Side-chain substitutions in a minibinder against a bacterial Cmr6-like protein

The target is a bacterial DUF324 domain containing Cmr6-like protein.

Target sequence: MSWTMYRWIWQLRSPLHLGWLPAGVLNRTRLYIPARALWGALTAELAHRQTSDPPDYKTVGEKLQQDARFSYLFPAELVDGEWKVWLPQYRQGKGLVWHREDGEAELEDRRLRTLLLSTRPGTAIAPESDTAEEGTLRGFELISPYWQDGDGQLKPVAMVGYLFCKDTPLFEQVKDIDEIFVGGDIRYGLGHLQRVFWEEAVDLFGSTVDLSDDSPKVRSTKRVLAHTLPRNDLILLGSMECIAGWDTAQGGLKKGDLTWAPGSCAACCSREYTIRKDGLWEAERSQSAASSKPMRCPSG

Starting minibinder sequence: LKVKEGMTFEELIKEMREELKKQGFSDEEIDELLDEFEKLAEVYSEETINSPEFLETILFSYENRVIEFKARR

Modelled complex:
């Protein structure tokens, strides 16, 4: 059976921290949920629902990677009863910019971070039992469950993305999961998300998709909405970073490979991207109007 | 800092280091800022990495990274 794509929306029920790989004095957070973090949260829920003791996280995680694919999740606000997602794009002369998918709003990253992140003083945002010492003030950036754009009105925050799945028994189990915990390795109870929307979809943030192959593909886009493998014939305006990986068998971090960050954008030409089982995007060769041309991959 | 006609990737990296030193960044901070850019030579051919098109995207990424780094203070 080919893939079916669903748009799903996860509302924040607690603060959320999605750590950025490099070490620093302030623990910065991403404003989006990488697919691997979502996969990990779902694996944990699925494993806990098994009757086996102890739960087999490795087998569940591997099965989930076979039967499902994940987009990244991006922050959204509720406007007139509708969730409107903010999507990243790097722009010449402006840096990272976020635009709301309805075309009605645009913010520079620093401004959006002000609206989403807690504005606590330089003390820890989610304090442990340790107290901050002089000269070692540490904090964690946290995505608030509510927008910080004014007093008196509680505006919820959600994360929006897409699930690709095959019609398998595992999919029915995923469909029953409406609460997950993502990230939150600092304090108990962080990263609580509740699913508030689930509907079959035909496009990924406005881009058409191909659901007929072994992996889903985004047919044509200039902007990547996931960390994307670099290759010699792919030049993007954006940012590079290494993505930490998880070894499901060992539960530890691996050093990831260099990638283009979400919001990186081709200057001239749209490309087709495969969504990998690890949630990274991989560019296809330039589209061919003719039937299969020989694969062209110069050494290197 | 600008991409100049005929500039190579190595020359751009050198100018980035010099600019960061002028701005008062320590060697450790400069290494942190530039580490990932220097790994690009492991992926991109010499022709691609030295193209004006690629150098512009590297400069763009660098400027964003500096802005974010300063915001951490």
């Amino acid at each position: 059976m080919s893939w079916t794509m669903y748009r799903w929306i996860w509302q924040l029920r607690s603060p959320l921290h999605l750590g950025w790989l490099p070490a620093g004095v302030l623990n910065r957070t991403r404003l989006y949920i990488p697919a691997r973090a979502l996969w990990g949260a779902l694996t944990a829920e699925l494993a806990h629902r098994q009757t086996s003791d102890p739960p087999d996280y490795k087998t569940v995680g591997e099965k989930l990677q076979q039967d499902a694919r994940f987009s990244y999740l991006f922050p959204a606000e509720l406007v007139d009863g509708e969730w409107k997602v903010w999507l990243p794009q790097y722009r010449q002369g402006k840096g990272l910019v976020w635009h709301r998918e309805d075309g009605e709003a645009e913010l520079e990253d620093r401004r959006l971070r002000t609206l989403l992140l807690s504005t606590r003083p330089g003390t820890a945002i989610a304090p442990e039992s340790d107290t901050a010492e002089e000269g070692t003030l540490r904090g964690f950036e946290l995505i608030s469950p509510y927008w910080q754009d004014g007093d008196g009105q509680l505006k919820p925050v959600a994360m929006v993305g897409y699930l690709f799945c095959k019609d398998t028994p595992l999919f029915e189990q995923v469909k029953d999961i409406d609460e997950i915990f993502v990230g939150g390795d600092i304090r108990y109870g962080l990263g609580h998300l509740q699913r508030v929307f689930w509907e079959e979809a035909v496009d990924l943030f406005g881009s058409t998709v191909d659901l007929s192959d072994d992996s889903p593909k985004v047919r044509s886009t200039k902007r990547v909405l996931a960390h994307t493998l670099p290759r010699n014939d792919l030049i993007l305006l954006g940012s590079m970073e290494c993505i930490a990986g998880w070894d499901t068998a060992q539960g530890g971090l691996k050093k990831g490979d260099l990638t283009w960050a979400p919001g990186s954008c081709a200057a001239c030409c749209s490309r087709e991207y495969t969504i990998r089982k690890d949630g990274l995007w991989e560019a296809e060769r330039s589209q061919s109007a003719a039937s299969s041309k020989p694969m062209r991959c110069p050494s290197g | 800092l600008k991409v100049k006609e005929g500039m190579t990737f190595e020359e751009l990296i050198k100018e980035m280091r010099e600019e960061l030193k002028k701005q008062g960044f320590s060697d450790e901070e400069i290494d942190e800022l530039l580490d990932e850019f220097e790994k690009l030579a492991e992926v991109y051919s010499e022709e691609t990495i030295n193209s004006p098109e690629f150098l512009e995207t590297i400069l763009f990424s660098y400027e964003n990274r500096v802005i974010e780094f300063k915001a951490r203070r």

All structures and outcomes here were computed, so each verdict reflects a modelled interface and not an experiment.

In the first step, the binder's Phe54→His was predicted to weaken binding. Phe54, in helix 4, had rested against the target's Ile235, and with histidine the model could not place the binder reliably. Histidine is smaller and more polar, and was probably a poorer partner for that aliphatic side chain. The starting design remained the baseline.

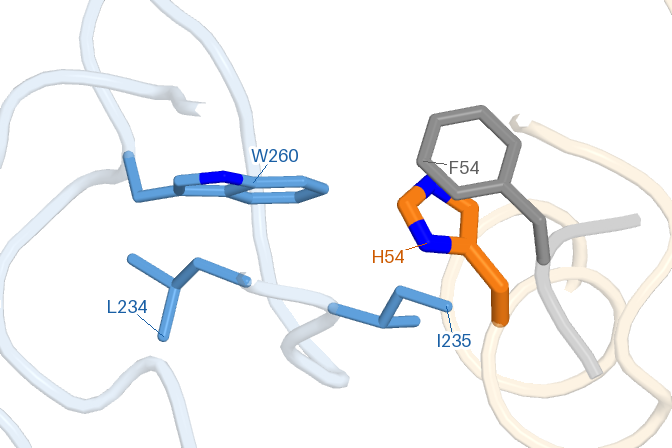
Phe54→His laid onto the earlier pose, with the old side chain in gray, the new one in orange and the target's Leu234, Ile235 and Trp260 in blue. Dashes in these pictures mark polar contacts in a single prediction; the text goes by what most predictions agree on, which may be fewer bonds.

The second step combined Glu56→Asp, Asn64→Arg and Glu68→Asp in helix 4, and computed binding went up. Position 56 had no lasting contact before or after, position 64 gave up its packing on the target's Tyr90, and position 68 stopped grazing the target's Trp20 and Arg28. The new contacts arose elsewhere as the binder shifted: its Phe37 met the target's Leu258, its Ser61 met Met240, and its Tyr44 gained a hydrogen bond to the backbone of Arg231, although its Glu53 left Ile235. The new seating may explain the gain, but no single substitution could be credited. All three entered the baseline.

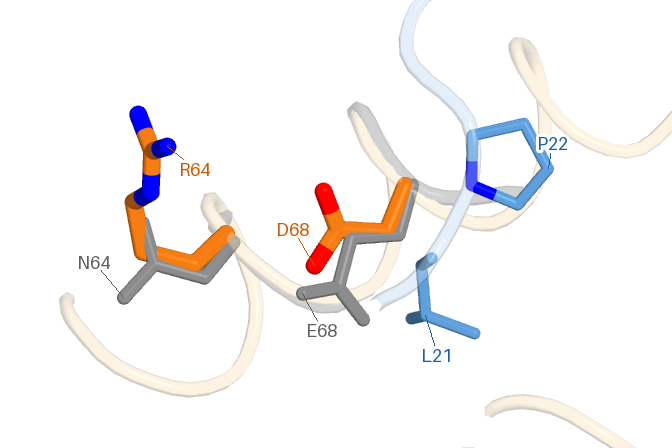
Glu68→Asp and Asn64→Arg, with the old binder laid onto the new pose and the target's Leu21 and Pro22 shown.

Next, Glu47→Leu in helix 3 and Asp68→Met in helix 4 made the design far less likely to bind, by the model. Neither original residue had held a consistent contact, and the variant had no trustworthy placement, so the contacts offered no explanation. Trading two charges for hydrophobic groups may have disturbed the binder's own surface. The pair was discarded.

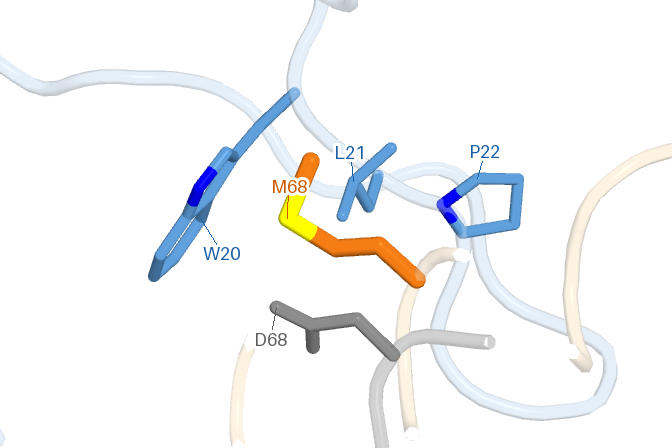
Asp68→Met laid onto the earlier pose, near the target's Trp20, Leu21 and Pro22.

The fourth step, Phe37→Leu with Val43→Ser in helix 2, came out far behind in the prediction and was dropped. The binder's Phe37 had leaned on the target's Leu258, and its Val43 on Pro230 and Arg231. With both reduced in size, and one made polar, the model found no dependable complex. Lost nonpolar packing was a plausible cause, though the two effects could not be separated.

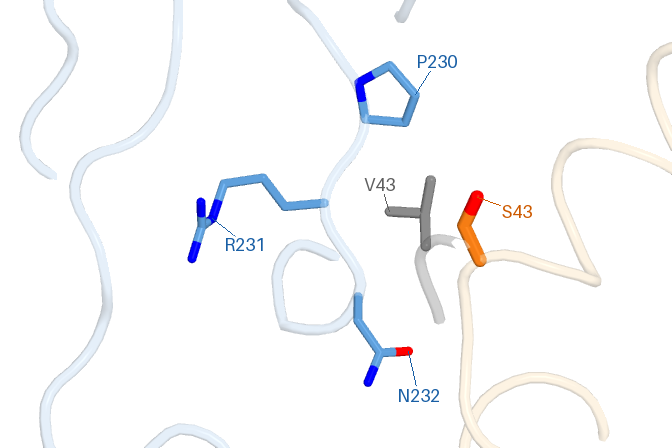
Val43→Ser beside the target's Pro230, Arg231 and Asn232.

Glu36→Pro and Lys39→Arg, also in helix 2, were together predicted to strengthen binding. The binder's Glu36 had touched the target's Cys242, Gly256 and Leu258, but sat close to the like charge of Asp257. Proline removed that charge and packed against the target's Met240 and Cys242. Where Lys39 had made no regular contact, arginine lay along the target's Cys242 and Leu258 and hydrogen-bonded to the backbone of Gly256.

Both changes made chemical sense beside an acidic target residue, and either or both may have mattered. The pose moved as well, taking the binder's Phe37 off the target's Leu258 and bringing its Phe60 onto Arg91 and Leu237. This variant became the baseline.

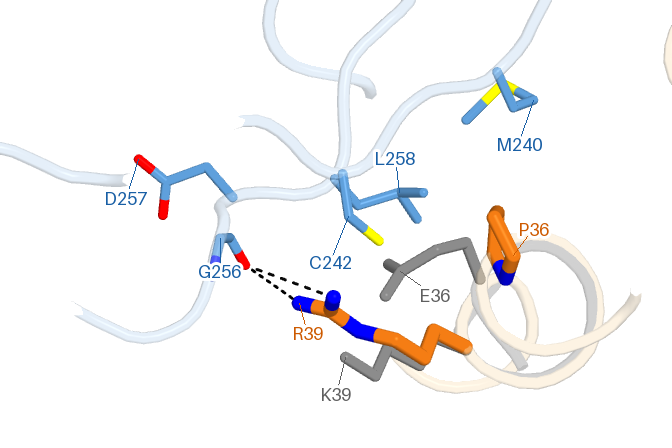
Glu36→Pro and Lys39→Arg, with the old binder laid onto the new pose, among the target's Met240, Cys242, Gly256, Asp257 and Leu258.

With Phe37→Ile, Arg39→Glu and Thr57→Val in the sixth step, computed binding went down. The binder's position 37 lost its faint contact with the target's Met240. Glu39 only brushed the target's Cys242 and Leu258 and lacked the hydrogen bond to Gly256. In helix 4, Val57 packed on the target's Ile235, Leu236 and Leu237 in place of Trp260. Restoring a negative charge near the target's Asp257 was a reasonable suspect, but it was not tested alone. The baseline stood.

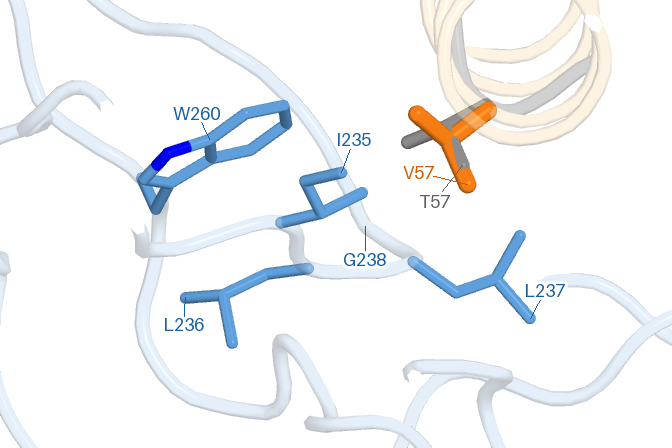
Thr57→Val with the target's Ile235, Leu236, Leu237, Gly238 and Trp260.

The seventh step, Val43→Ile alone, was predicted to be advantageous. Isoleucine kept the same target partners, Pro230 and Arg231, and its extra carbon may have fitted them more closely. The binder also settled differently: its Pro36 and Phe37 reached the target's Leu258 and its Phe54 reached Met240, while its Phe60 left Arg91 and Leu237. A small substitution can thus act well beyond its own neighbors. Ile43 was carried forward.

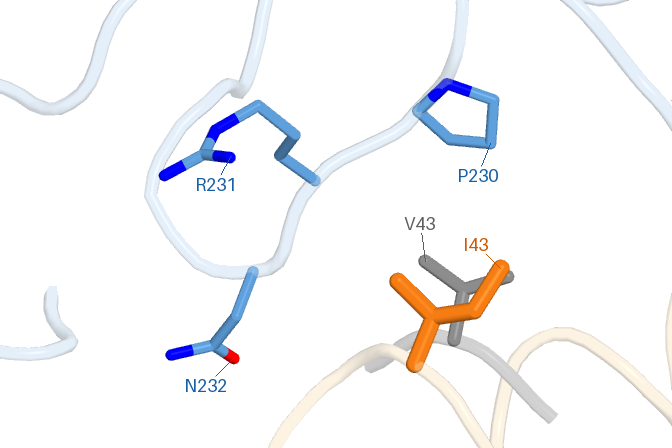
Val43→Ile against the target's Pro230, Arg231 and Asn232.

Leu40→Ala in helix 2 was predicted to be tolerated, leaving binding about level. Leucine had packed on the target's Met240 and Leu258, whereas alanine kept only Met240. In the shifted pose, the binder's Pro36 and Phe37 also left the target's Leu258, but its Ile43 moved onto that residue and its Arg39 onto Cys242. Such repacking may have made up for the smaller side chain. With no gain, the baseline kept Leu40.

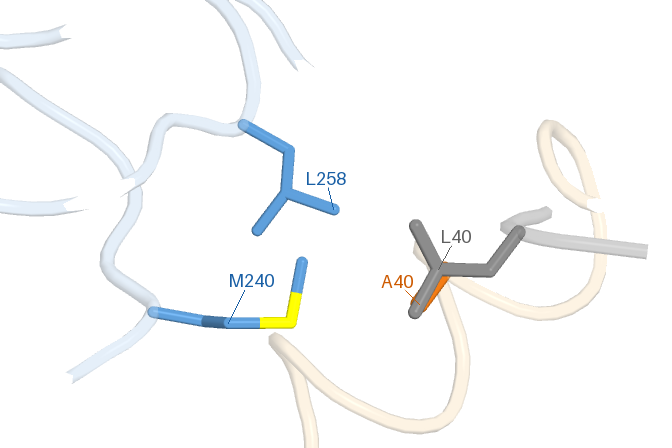
Leu40→Ala next to the target's Met240 and Leu258.

The ninth step brought together Ile13→Leu in helix 1 with Arg64→Asn and Phe69→Tyr in helix 4, and was predicted to weaken binding sharply. The binder's positions 13 and 69 had no persistent target contact in either form, and position 64 stayed only lightly engaged near the target's Tyr90. The pose changed, however, costing the binder's Arg39 a salt bridge with the target's Asp257 and pulling its Pro36 and Phe37 off Leu258. This variant could not show which substitution was responsible, and none was kept.

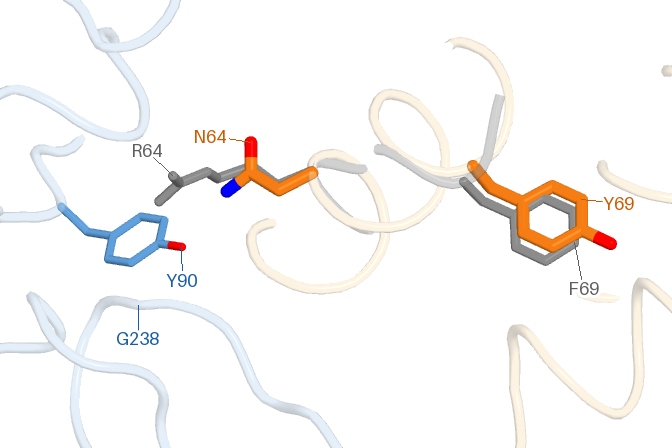
Arg64→Asn and Phe69→Tyr, with the old binder laid onto the new pose and the target's Tyr90 and Gly238 shown.

Ile43→Val, Thr57→Ala and Arg64→Asn together left computed binding essentially unchanged. The binder's Val43 still met the target's Pro230 and Arg231, while Ala57 exchanged packing on Trp260 for glancing contact with Ile235, Leu236 and Leu237. Here the binder's Asn64 engaged well, resting on the target's Tyr90 and Gly95 and hydrogen-bonding to the backbone of Gly238. Those gains may have offset losses in the altered pose, including the salt bridge from the binder's Arg39. The baseline was retained.

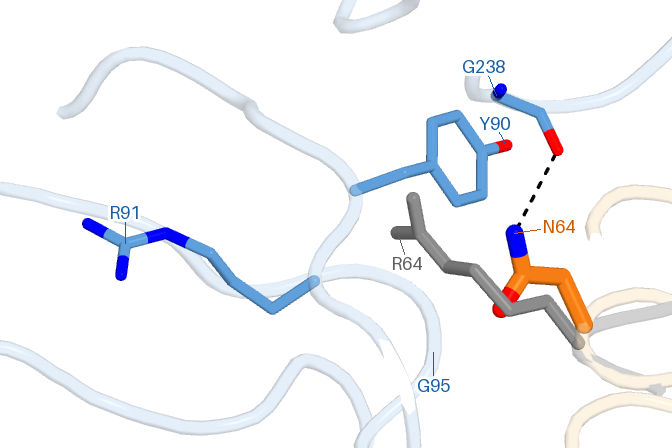
Arg64→Asn, with the old binder laid onto the new pose, by the target's Tyr90, Arg91, Gly95 and Gly238.

In the eleventh step, Arg64→Asn paired with Arg65→Asn came out behind in the prediction. Both binder arginines had been marginal, Arg64 skimming the target's Tyr90, Ser239 and Glu241, and Arg65 skimming Cys242. The asparagines merely grazed the target's Ser239 and Met240, and Asn64 did not repeat its hydrogen bond. The binder again shifted and lost the salt bridge to the target's Asp257. Removing two positive charges near the target's Glu241 may also have hurt. Both arginines stayed.

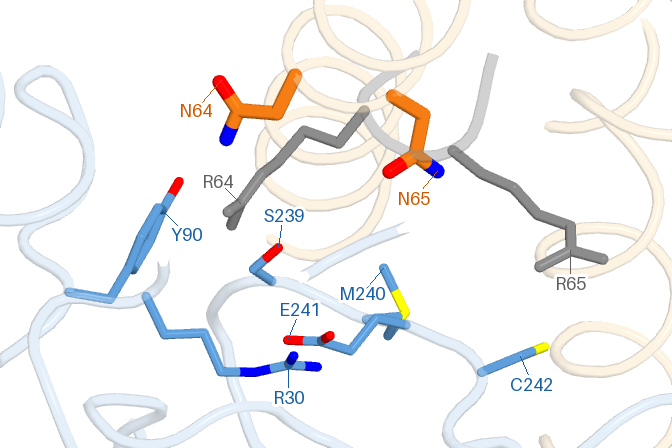
Arg64→Asn and Arg65→Asn with the target's Arg30, Tyr90, Ser239, Met240, Glu241 and Cys242.

Phe37→Val, Glu42→Gln and Tyr44→Gly were predicted to be severely damaging as a set. The binder's Phe37 had packed on the target's Leu258, and its Glu42 had scarcely reached Lys254. Its Tyr44, in the loop after helix 2, had done much more, lying against the target's Pro230, Arg231 and Asn232 and hydrogen-bonding to the backbones of Arg231 and Leu234. The variant could not be positioned with confidence and was set aside. Glycine removes the whole ring and makes a loop more flexible, so it was the likeliest cause, though not an isolated one.

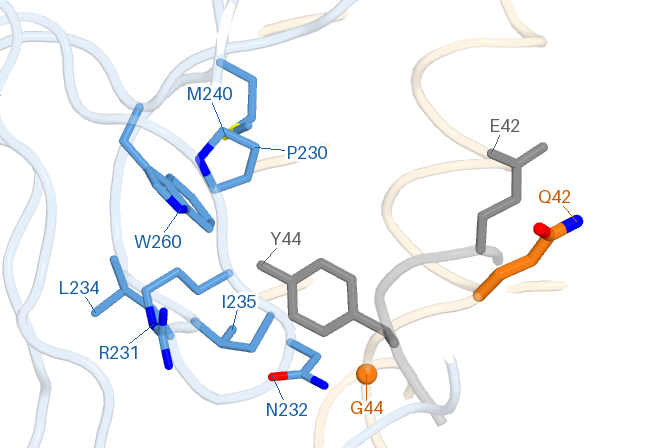
Tyr44→Gly and Glu42→Gln near the target's Pro230, Arg231, Asn232, Leu234 and Trp260.

The thirteenth step tested Phe69→Tyr by itself, and computed binding fell steeply. Neither ring made a stable target contact, and the only change noted was a new contact between the binder's Thr48 and the target's Pro294, which did not explain the result. The added hydroxyl may have upset packing within the binder. This substitution could have accounted for the ninth step's decline, and Phe69 was kept.

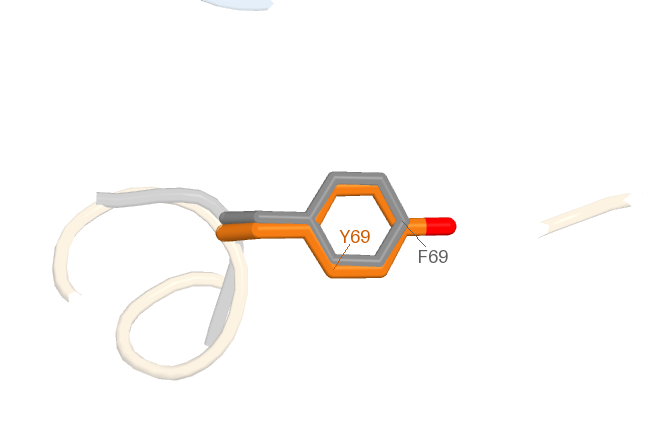
Phe69→Tyr, with the old binder laid onto the new pose and no target residue near enough to draw.

Thr57→Ala on its own made the design much less likely to bind, by the model. Alanine still touched the target's Trp260, but the binder's Phe54, about one helical turn away, lost both Met240 and Trp260. Threonine may have helped hold that ring in place in this pose. The same substitution had been tolerated alongside Val43 and Asn64, so its predicted cost depended on context. Thr57 remained in the baseline.

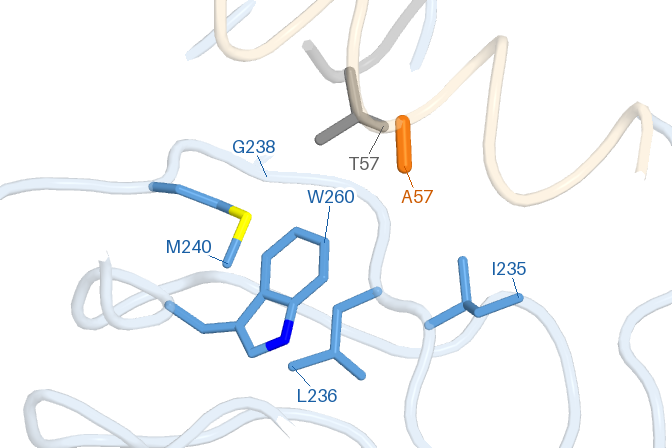
Thr57→Ala among the target's Ile235, Leu236, Gly238, Met240 and Trp260.

Ile67→Ala in helix 4 was predicted to weaken binding greatly. Neither side chain had a sustained contact with the target, so the interface gave no reason. A loss of hydrophobic support inside the binder was one possibility. The substitution was not adopted.

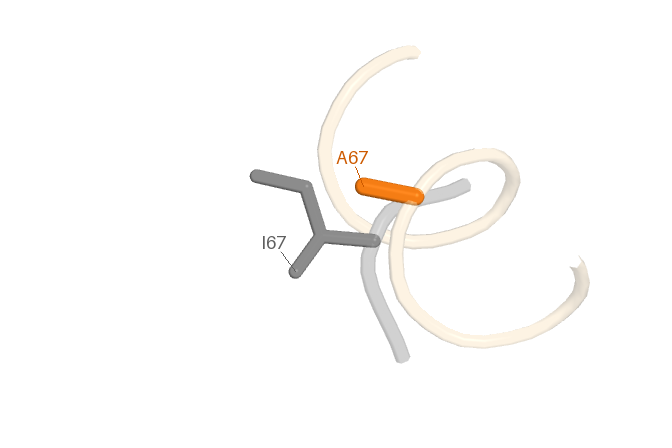
Ile67→Ala, with no target residue close enough to be shown.

The best design was the baseline from the seventh step, carrying Glu36→Pro, Lys39→Arg, Val43→Ile, Glu56→Asp, Asn64→Arg and Glu68→Asp. It came out far ahead of the start in the prediction, with a confidently modelled interface.

Best design sequence: LKVKEGMTFEELIKEMREELKKQGFSDEEIDELLDPFERLAEIYSEETINSPEFLDTILFSYERRVIDFKARR

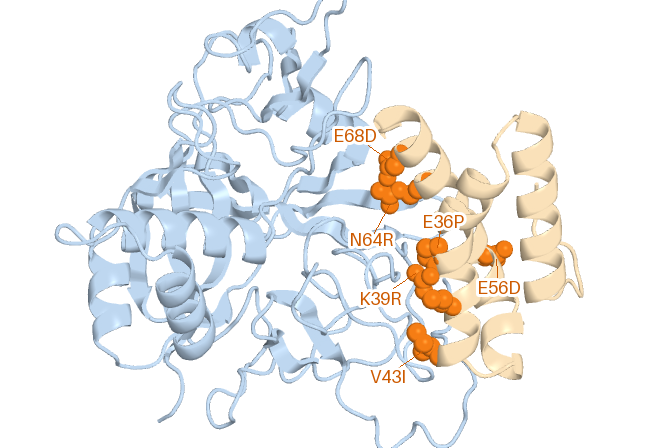
The whole final complex, with the target in pale blue, the binder in pale orange and the side chains that differ from the start as orange spheres.

Overall, the predictions favored nonpolar packing against the target's loops, supported by hydrogen bonds to their backbone. On helix 2, that meant Pro36 and Phe37 against the target's Leu258, and isoleucine at 43 against Pro230 and Arg231. Leu40 shared the contact with the target's Leu258 but could be shortened. Arginine suited the binder's position 39, reaching the target's Gly256 backbone and Asp257, while the designs compared with an acid at 36 or 39 fared less well.

In the binder's loop, the favored design kept Tyr44 for both packing and hydrogen bonding, with Ser45 bonded to the target's Asn232 and nearby Thr48 against Ile235. On helix 4, the predictions preferred Phe54 and Thr57 at the patch formed by the target's Ile235, Met240 and Trp260. The binder's Phe60 on the target's Tyr90, Ser61 on Met240 and Glu53 paired with Arg296 completed the interface, although these were never varied. The predictions argued against histidine at binder position 54, against stripping the side chain from 44, and against treating residues without target contacts as free to change, since altering either Ile67 or Phe69 carried a large computed cost.